# Designing a nanobody against TnpB

The target is the IS66 family insertion sequence element accessory protein TnpB, from uncultured Sutterella sp.

Target sequence: MKFPSGNRRITLVVSPVDLRSGYRSLSAIARAALDIDVESGKEIVVFISRRRTCCKVIWCDERGSATLIRGLHVGRFESFLARAEGPSTKHFTAADLEKFLDGDPIYVKRSGLLS

Starting nanobody, numbered sequentially along the chain: QVQLVESGGGLVQPGGSLRLSCAASGFTLSNYVMNWYRQVPGQGLEWVTSIKTRGRTRYADSVKGRFTVSRDNPKSTVSLQMNSLKPEDTGVYYCMALSVFNLNDYHWGQGTQVTVSS

Structure prediction before any mutation:
Amino acid sequence: MKFPSGNRRITLVVSPVDLRSGYRSLSAIARAALDIDVESGKEIVVFISRRRTCCKVIWCDERGSATLIRGLHVGRFESFLARAEGPSTKHFTAADLEKFLDGDPIYVKRSGLLS
Amino acid sequence: QVQLVESGGGLVQPGGSLRLSCAASGFTLSNYVMNWYRQVPGQGLEWVTSIKTRGRTRYADSVKGRFTVSRDNPKSTVSLQMNSLKPEDTGVYYCMALSVFNLNDYHWGQGTQVTVSS
Repeated sequence: MKFPSGNRRITLVVSPVDLRSGYRSLSAIARAALDIDVESGKEIVVFISRRRTCCKVIWCDERGSATLIRGLHVGRFESFLARAEGPSTKHFTAADLEKFLDGDPIYVKRSGLLS
Repeated sequence: QVQLVESGGGLVQPGGSLRLSCAASGFTLSNYVMNWYRQVPGQGLEWVTSIKTRGRTRYADSVKGRFTVSRDNPKSTVSLQMNSLKPEDTGVYYCMALSVFNLNDYHWGQGTQVTVSS
């Protein structure tokens, strides 16, 4: 899926979030947990549901705030390993985000890591 | 059962001071990052300050040097000392708690009004 990332830094929050939360609460979580200022217009933050069937992408420009809600018809968004302490994050390139939003793998899975 | 209650708002002249309090109940405050936000008339919600579980503080540039956040975990309170208040500080101030263990575990207070008017 093409996404208008521009020059923004893209961060995936690996720790799952209840996506009934709207832009206000999600942007506050990004600030409080990650020190990310979505309102700066320089940041894109991606949140994922526990089942990884839905994600929300939040960002801001000079005209306002925006939220993309993306659900997959089949399959799940790629999972990443969480850190032992604190909320886990992953940096995405613009190309990574576009693959992720289609439910495509960004990285090749290593055989034998999953049982 | 979880509740955050802000207090200490009011009307004050420019250059004055107010101390806001946020009283928490129903959870262990020490496990939460505590935050202050404000809603300024005609604008979106604005982050003001955060105080981490271990006490490190962060401030918005617009309030740095004038506002001081503190926490008293045994009393389950967070305070915001606001000095040298300006008309642009007018708004509804909200306390927000975020668990360090679970991003779904966050709570908003109902807000307290601060009005800075000459």

All structures and outcomes here are computed rather than measured, so real binding may differ.

## The CDR loops

Q: Is predicted binding worse or better with Arg58Val + Leu98Met + Asn104Met?

A: Worse. In CDR3, Met104 still packs against target Val17 and Asp18 and reaches Arg50, but loses asparagine's hydrogen bond to the Asp18 backbone. Met98 gives up target Ala33, and Val58 in CDR2 loses a faint contact with target Asp35. Any of these could contribute.

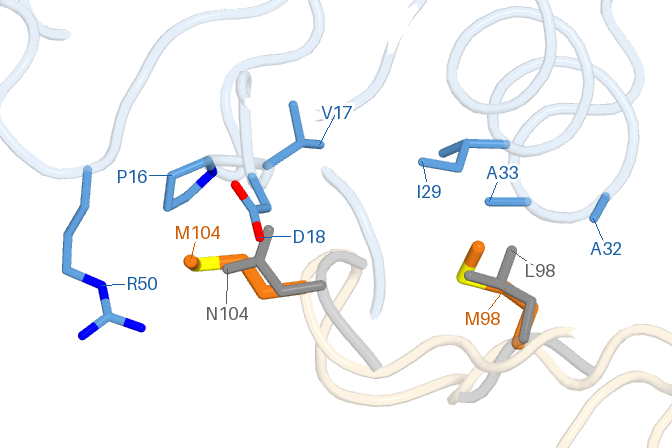
Asn104Met and Leu98Met near target Val17, Asp18 and Ile29, with old side chains gray, new ones orange and target residues blue. Dashes in these pictures mark polar contacts in a single prediction; a bond that most other predictions lack is treated as absent in the text.

Q: How does Val33Ile + Asn35Lys + Tyr106Arg affect modelled binding?

A: Very unfavourably, and no reliable pose emerges. Binder Tyr106 normally hydrogen-bonds to target Ser21 and lies against Ser25 and Ile29, a surface that may suit a ring better than a charge. The enlarged CDR1 residues might also crowd target Ala32.

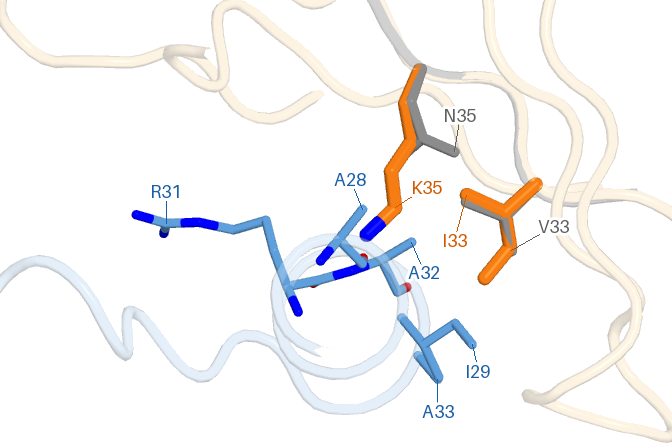
Val33Ile and Asn35Lys overlaid on the parent's pose, near target Ala32.

Q: Compared with the parent sequence, does Lys52Tyr + Leu103Phe + Asn104Asp + Tyr106Arg improve predicted binding?

A: No, it declines sharply, leaving the placement uncertain. Tyr106 is replaced again, Lys52's salt bridge to target Asp35 becomes impossible, and Asp104 would bring negative charge beside target Asp18. Phe103 may also overfill leucine's place against target Val17 and Ile29.

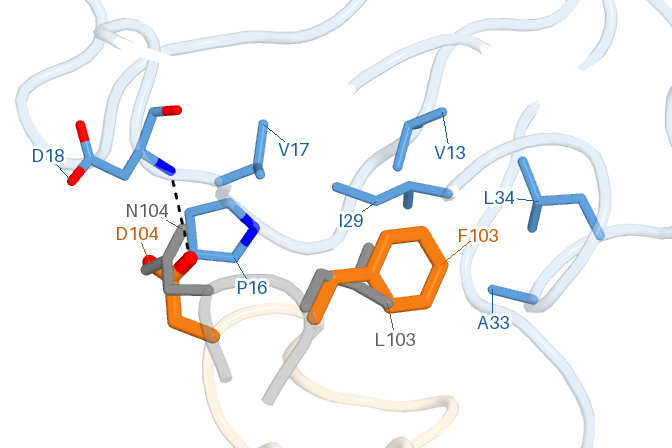
Leu103Phe and Asn104Asp near target Val17, Asp18 and Ile29.

## CDR2 and the target's Asp18 loop

Q: Is modelled binding worse or better with Arg54Asp?

A: Better, and this becomes the parent sequence. Neither side chain at this CDR2 position touches the target consistently, and binder Arg56 even loses its salt bridge to target Asp35. The contacts do not explain the gain.

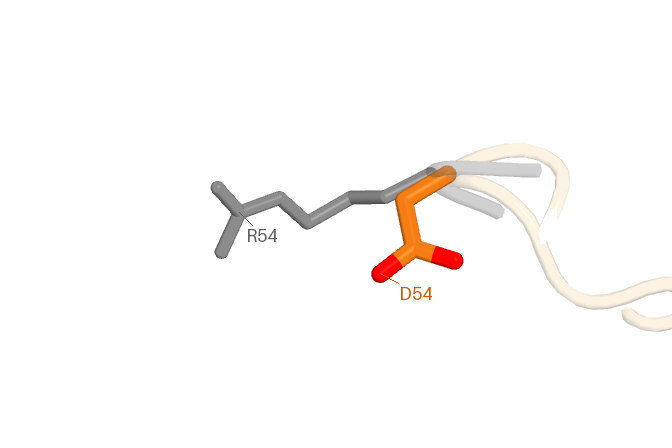
Arg54Asp, with no target residue close enough to draw.

Q: What is the predicted effect of Arg58Trp + Leu98Glu + Asn104Asp + Tyr106Trp?

A: Strongly unfavourable, with no dependable pose. Binder Arg58, which now pairs with target Asp35, loses its charge. Glu98 would put a charge where leucine meets target Ile29, Ala32 and Ala33, probably a costly burial.

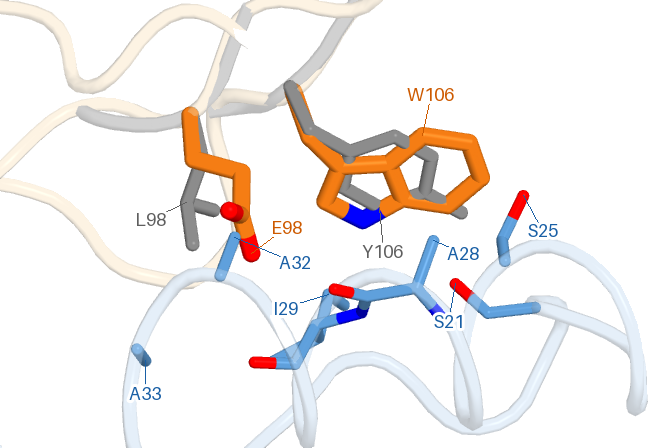
Tyr106Trp and Leu98Glu overlaid on the parent's pose, near target Ser21, Ile29 and Ala32.

Q: Does Asn104Leu improve on the parent's computed binding?

A: No, it declines. Leucine keeps the packing against target Val17 and Asp18 but cannot hydrogen-bond to the Asp18 backbone, and a new contact between binder Leu103 and target Ser15 does not compensate. This lone mutation suggests that asparagine's amide matters.

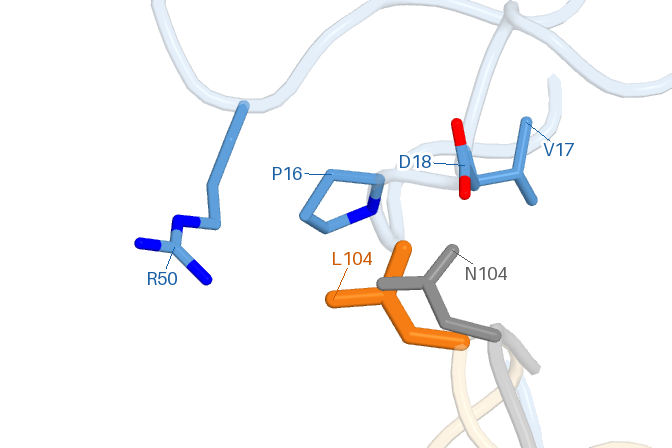
Asn104Leu beside target Val17 and Asp18.

Q: Is binding expected to be worse or better with Asn35Trp + Lys52Asn + Asn104Arg?

A: Much worse, and the complex has no settled arrangement. The variant removes the Asn104 amide and the charge by which Lys52 pairs with target Asp35. Bulky Trp35 may also clash where asparagine only grazes target Ala32.

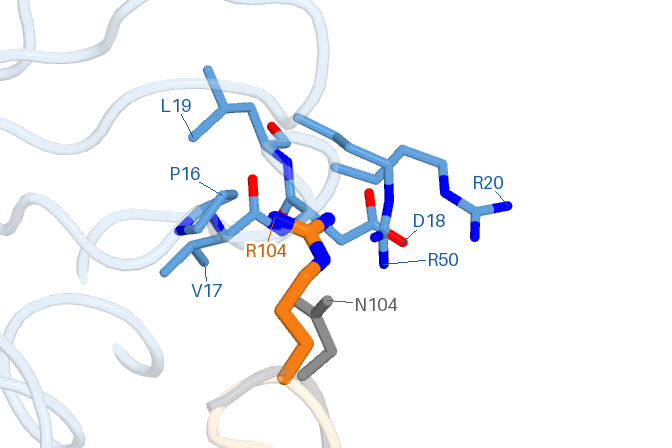
Asn104Arg overlaid on the parent's pose, near target Val17 and Asp18.

## Around the target's Ala32 and Asp35

Q: How does Arg58Ile + Met96Gly + Leu98Val affect predicted binding?

A: It suffers badly, and no pose is trustworthy. Met96 and Leu98 cover the target helix at Ala28, Ile29, Ala32 and Ala33, so shrinking them probably leaves gaps. Ile58 also cannot pair with target Asp35.

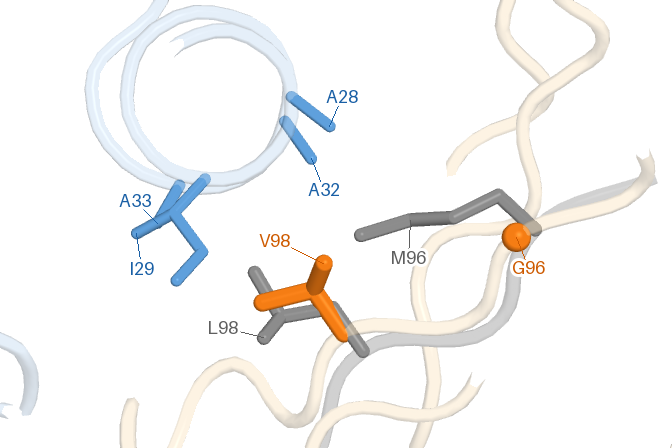
Leu98Val and Met96Gly near target Ala28, Ile29 and Ala32.

Q: Does Arg58His + Leu98Gly + Tyr106Gln bind better than the parent in the model?

A: No, far worse, without a reliable placement. Leu98 and Tyr106 both rest on target Ile29, and this variant strips away much of that nonpolar cover. His58 is also a doubtful substitute in the salt bridge to target Asp35.

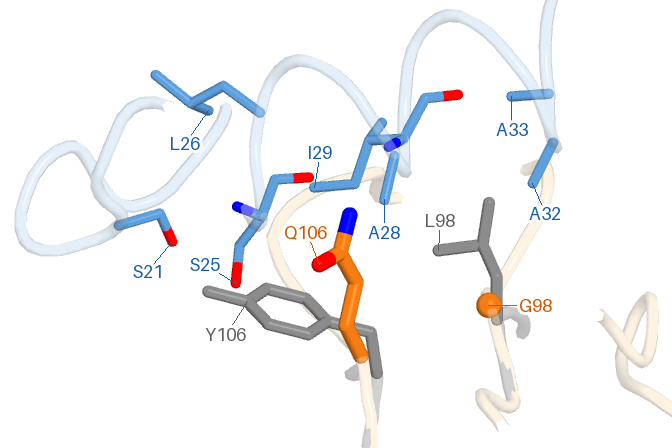
Tyr106Gln and Leu98Gly overlaid on the parent's pose, near target Ser21 and Ile29.

Q: Is predicted binding worse or better with Arg58Lys + Ser99Asn + Val100Leu?

A: Better, and all three carry forward. Lys58 keeps the salt bridge to target Asp35 and also packs against it, while Leu100 reaches target Ala33, which valine did not. Position 99 stays out of contact, and Lys52 loses its hydrogen bond to the target's Ala32 backbone. The added packing may explain the gain, but no mutation is isolated.

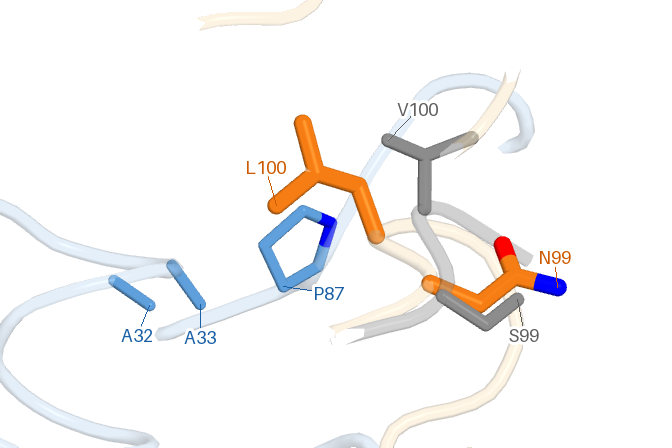
Val100Leu and Ser99Asn near target Ala32, Ala33 and Pro87.

Q: What does Ser50Phe + Leu98Phe + Leu103Ser + Asn104Val do to computed binding?

A: It suffers greatly, and the pose is unresolved. Ser103 offers little to leucine's nonpolar partners, target Val17, Ile29 and Pro87, and Val104 cannot supply asparagine's hydrogen bond. The new phenylalanines may add crowding.

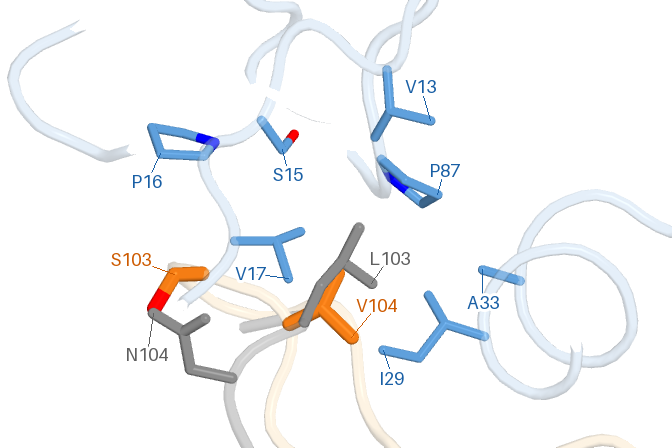
Leu103Ser and Asn104Val overlaid on the parent's pose, near target Val17, Ile29 and Pro87.

Q: Is predicted binding improved by Lys52Asn + Leu100Phe + Tyr106Asn?

A: No, it falls steeply. Asn52 loses the salt bridge to target Asp35, and Phe100 leaves target Ala33 for Gly86 and Pro87. Asn106 merely brushes target Ile29, while framework Trp108 loses its hold on target Arg24 and Ser25, suggesting that the disturbance spreads.

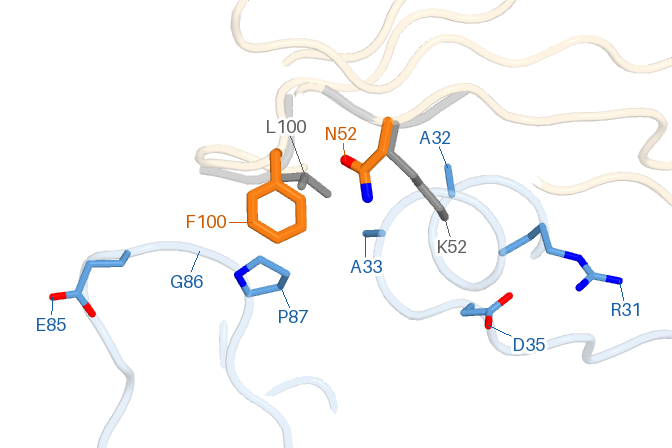
Leu100Phe and Lys52Asn near target Ala33, Asp35, Gly86 and Pro87.

Q: Is modelled binding worse or better with Lys58Tyr + Leu98Glu + Asn104Phe + Tyr106Thr?

A: Far worse, with no credible pose. The Lys58 charge, Asn104 amide and Tyr106 ring disappear together, and glutamate again faces the nonpolar patch at target Ile29. Their separate costs are unknown.

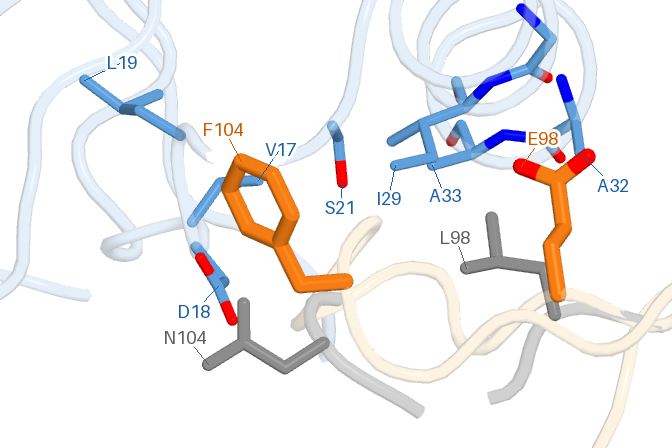
Asn104Phe and Leu98Glu overlaid on the parent's pose, near target Asp18 and Ile29.

## CDR2 and CDR3 along the helix

Q: How does Tyr32His + Lys52Tyr + Thr57Ile + Phe101Arg affect predicted binding?

A: Favourably, giving a new parent sequence. Tyr52 trades the salt bridge to target Asp35 for packing on Ala32 and a hydrogen bond to its backbone. Binder positions 32 and 57 make no steady contact, Arg101 gives up target Glu85 and Gly86, and Leu98 withdraws from target Ala32 and Ala33. Tyr52 is a plausible but unproven cause, and its earlier variant may have suffered from the accompanying mutations.

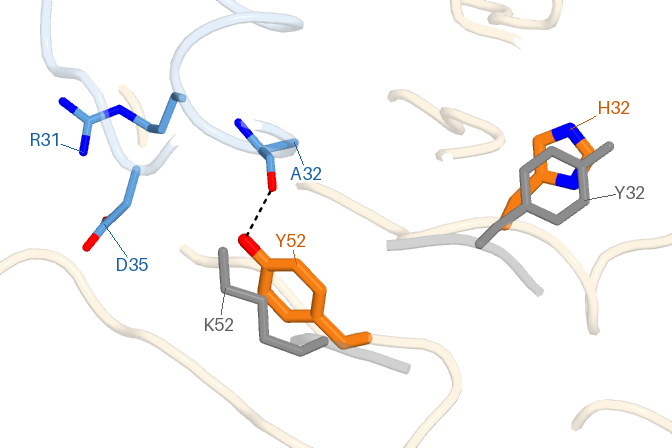
Lys52Tyr and Tyr32His near target Arg31, Ala32 and Asp35.

Q: Does Lys58Asn improve expected binding over the parent?

A: No, it is on a par, and Lys58 stays. The salt bridge to target Asp35 vanishes at no evident cost, perhaps because water competes for these charges. Earlier losses involving position 58 may therefore owe more to other mutations.

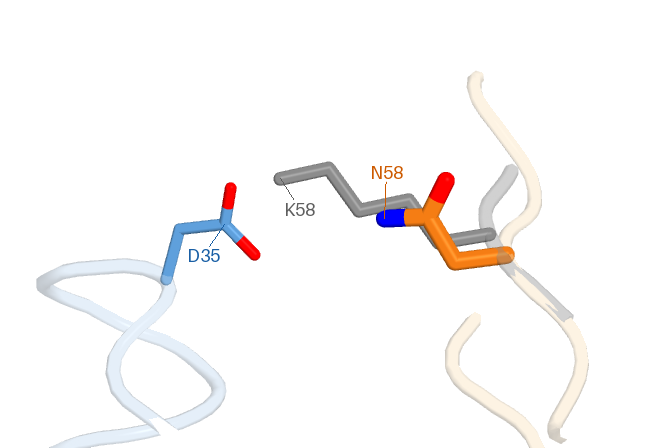
Lys58Asn beside target Asp35.

Q: Is computed binding worse or better with Tyr52Gln + Leu98Phe + Leu100Ile + Tyr106His?

A: Much worse. Gln52 scarcely reaches target Ala32, and His106 keeps the hydrogen bond to target Ser21 but no longer packs on Ser21 or Ser25. Phe98 shifts from target Ile29 to Ala32 and Ala33, Ile100 leaves Ala33, and binder Met96 loses target Ala28. A new hydrogen bond from binder Tyr37 to the Ala28 backbone is apparently not enough.

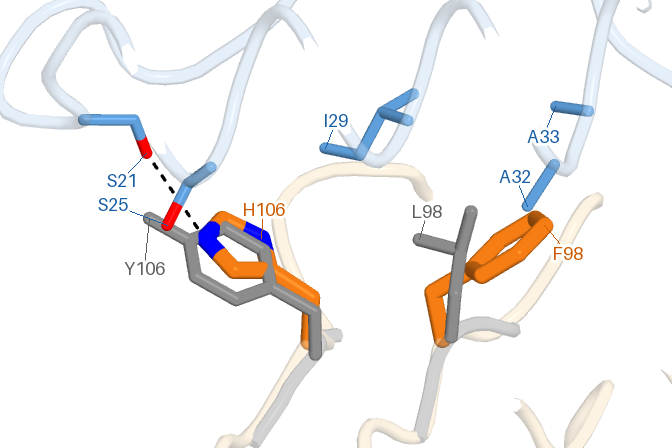
Tyr106His and Leu98Phe near target Ser21, Ser25, Ile29 and Ala32.

Q: What is the modelled effect of Tyr52Trp + Leu100Ile + Tyr106Leu?

A: Strongly unfavourable. Trp52 preserves tyrosine's contacts with target Ala32, and binder Val33 and Leu98 gain packing nearby. Suspicion therefore falls on Ile100, which loses target Ala33, and Leu106, which rests on target Ser25 and Ile29 but cannot hydrogen-bond to Ser21.

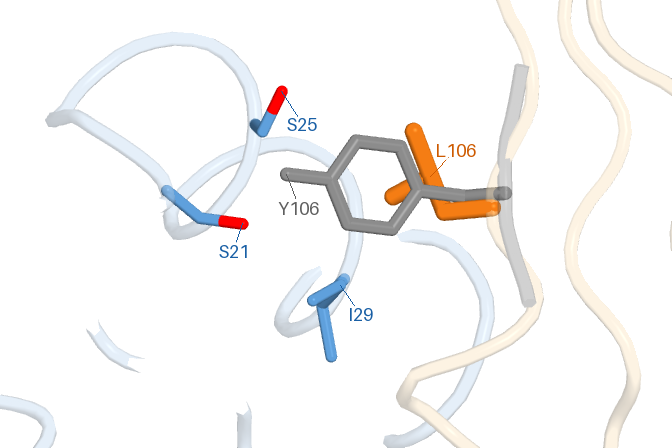
Tyr106Leu beside target Ser21, Ser25 and Ile29.

Q: Does Asn35Arg + Tyr52Asn + Leu100Ser + Asn104Leu improve on the parent's predicted binding?

A: No, it drops sharply, and the pose is uncertain. Asn104Leu is unfavourable even alone. Smaller residues at 52 and 100 probably uncover target Ala32 and Ala33, while Arg35 brings a long, charged side chain close by.

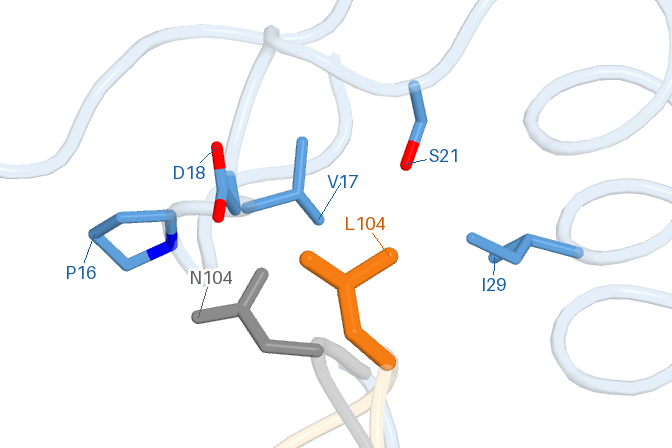
Asn104Leu near target Val17, Asp18 and Ser21.

## The whole interface

The best design carries Tyr32His + Lys52Tyr + Arg54Asp + Thr57Ile + Arg58Lys + Ser99Asn + Val100Leu + Phe101Arg. Its interface is confidently modelled, and it is predicted to bind far better than the start.

Final sequence: QVQLVESGGGLVQPGGSLRLSCAASGFTLSNHVMNWYRQVPGQGLEWVTSIYTDGRIKYADSVKGRFTVSRDNPKSTVSLQMNSLKPEDTGVYYCMALNLRNLNDYHWGQGTQVTVSS

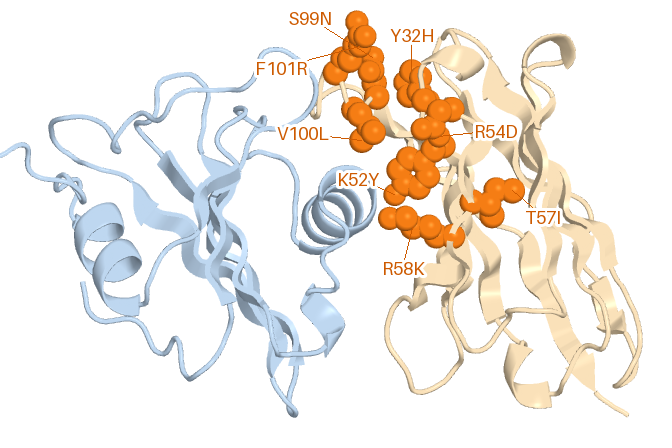
The final complex, with the target pale blue, the binder pale orange and side chains that differ from the start as orange spheres.

The predictions favour nonpolar cover for the target helix: binder Met96 on Ala28, Leu98 on Ile29, Leu100 on Ala33, and Leu103 between Ile29 and Val17. Framework Tyr37, Leu45, Trp47 and Trp108, never varied, add contacts with target Arg24, Ser25, Ala28 and Arg31.

They also favour side chains that both pack and hydrogen-bond: binder Asn104 at target Asp18, Tyr106 at Ser21, and an aromatic residue such as Tyr52 at Ala32. The Lys58 salt bridge appears optional.

The clearest thing to avoid is a nonpolar replacement for Asn104. The predictions also discourage charged or tiny residues at binder position 98, large ones at 35, and replacing Tyr106, although those mutations are only ever tested alongside others.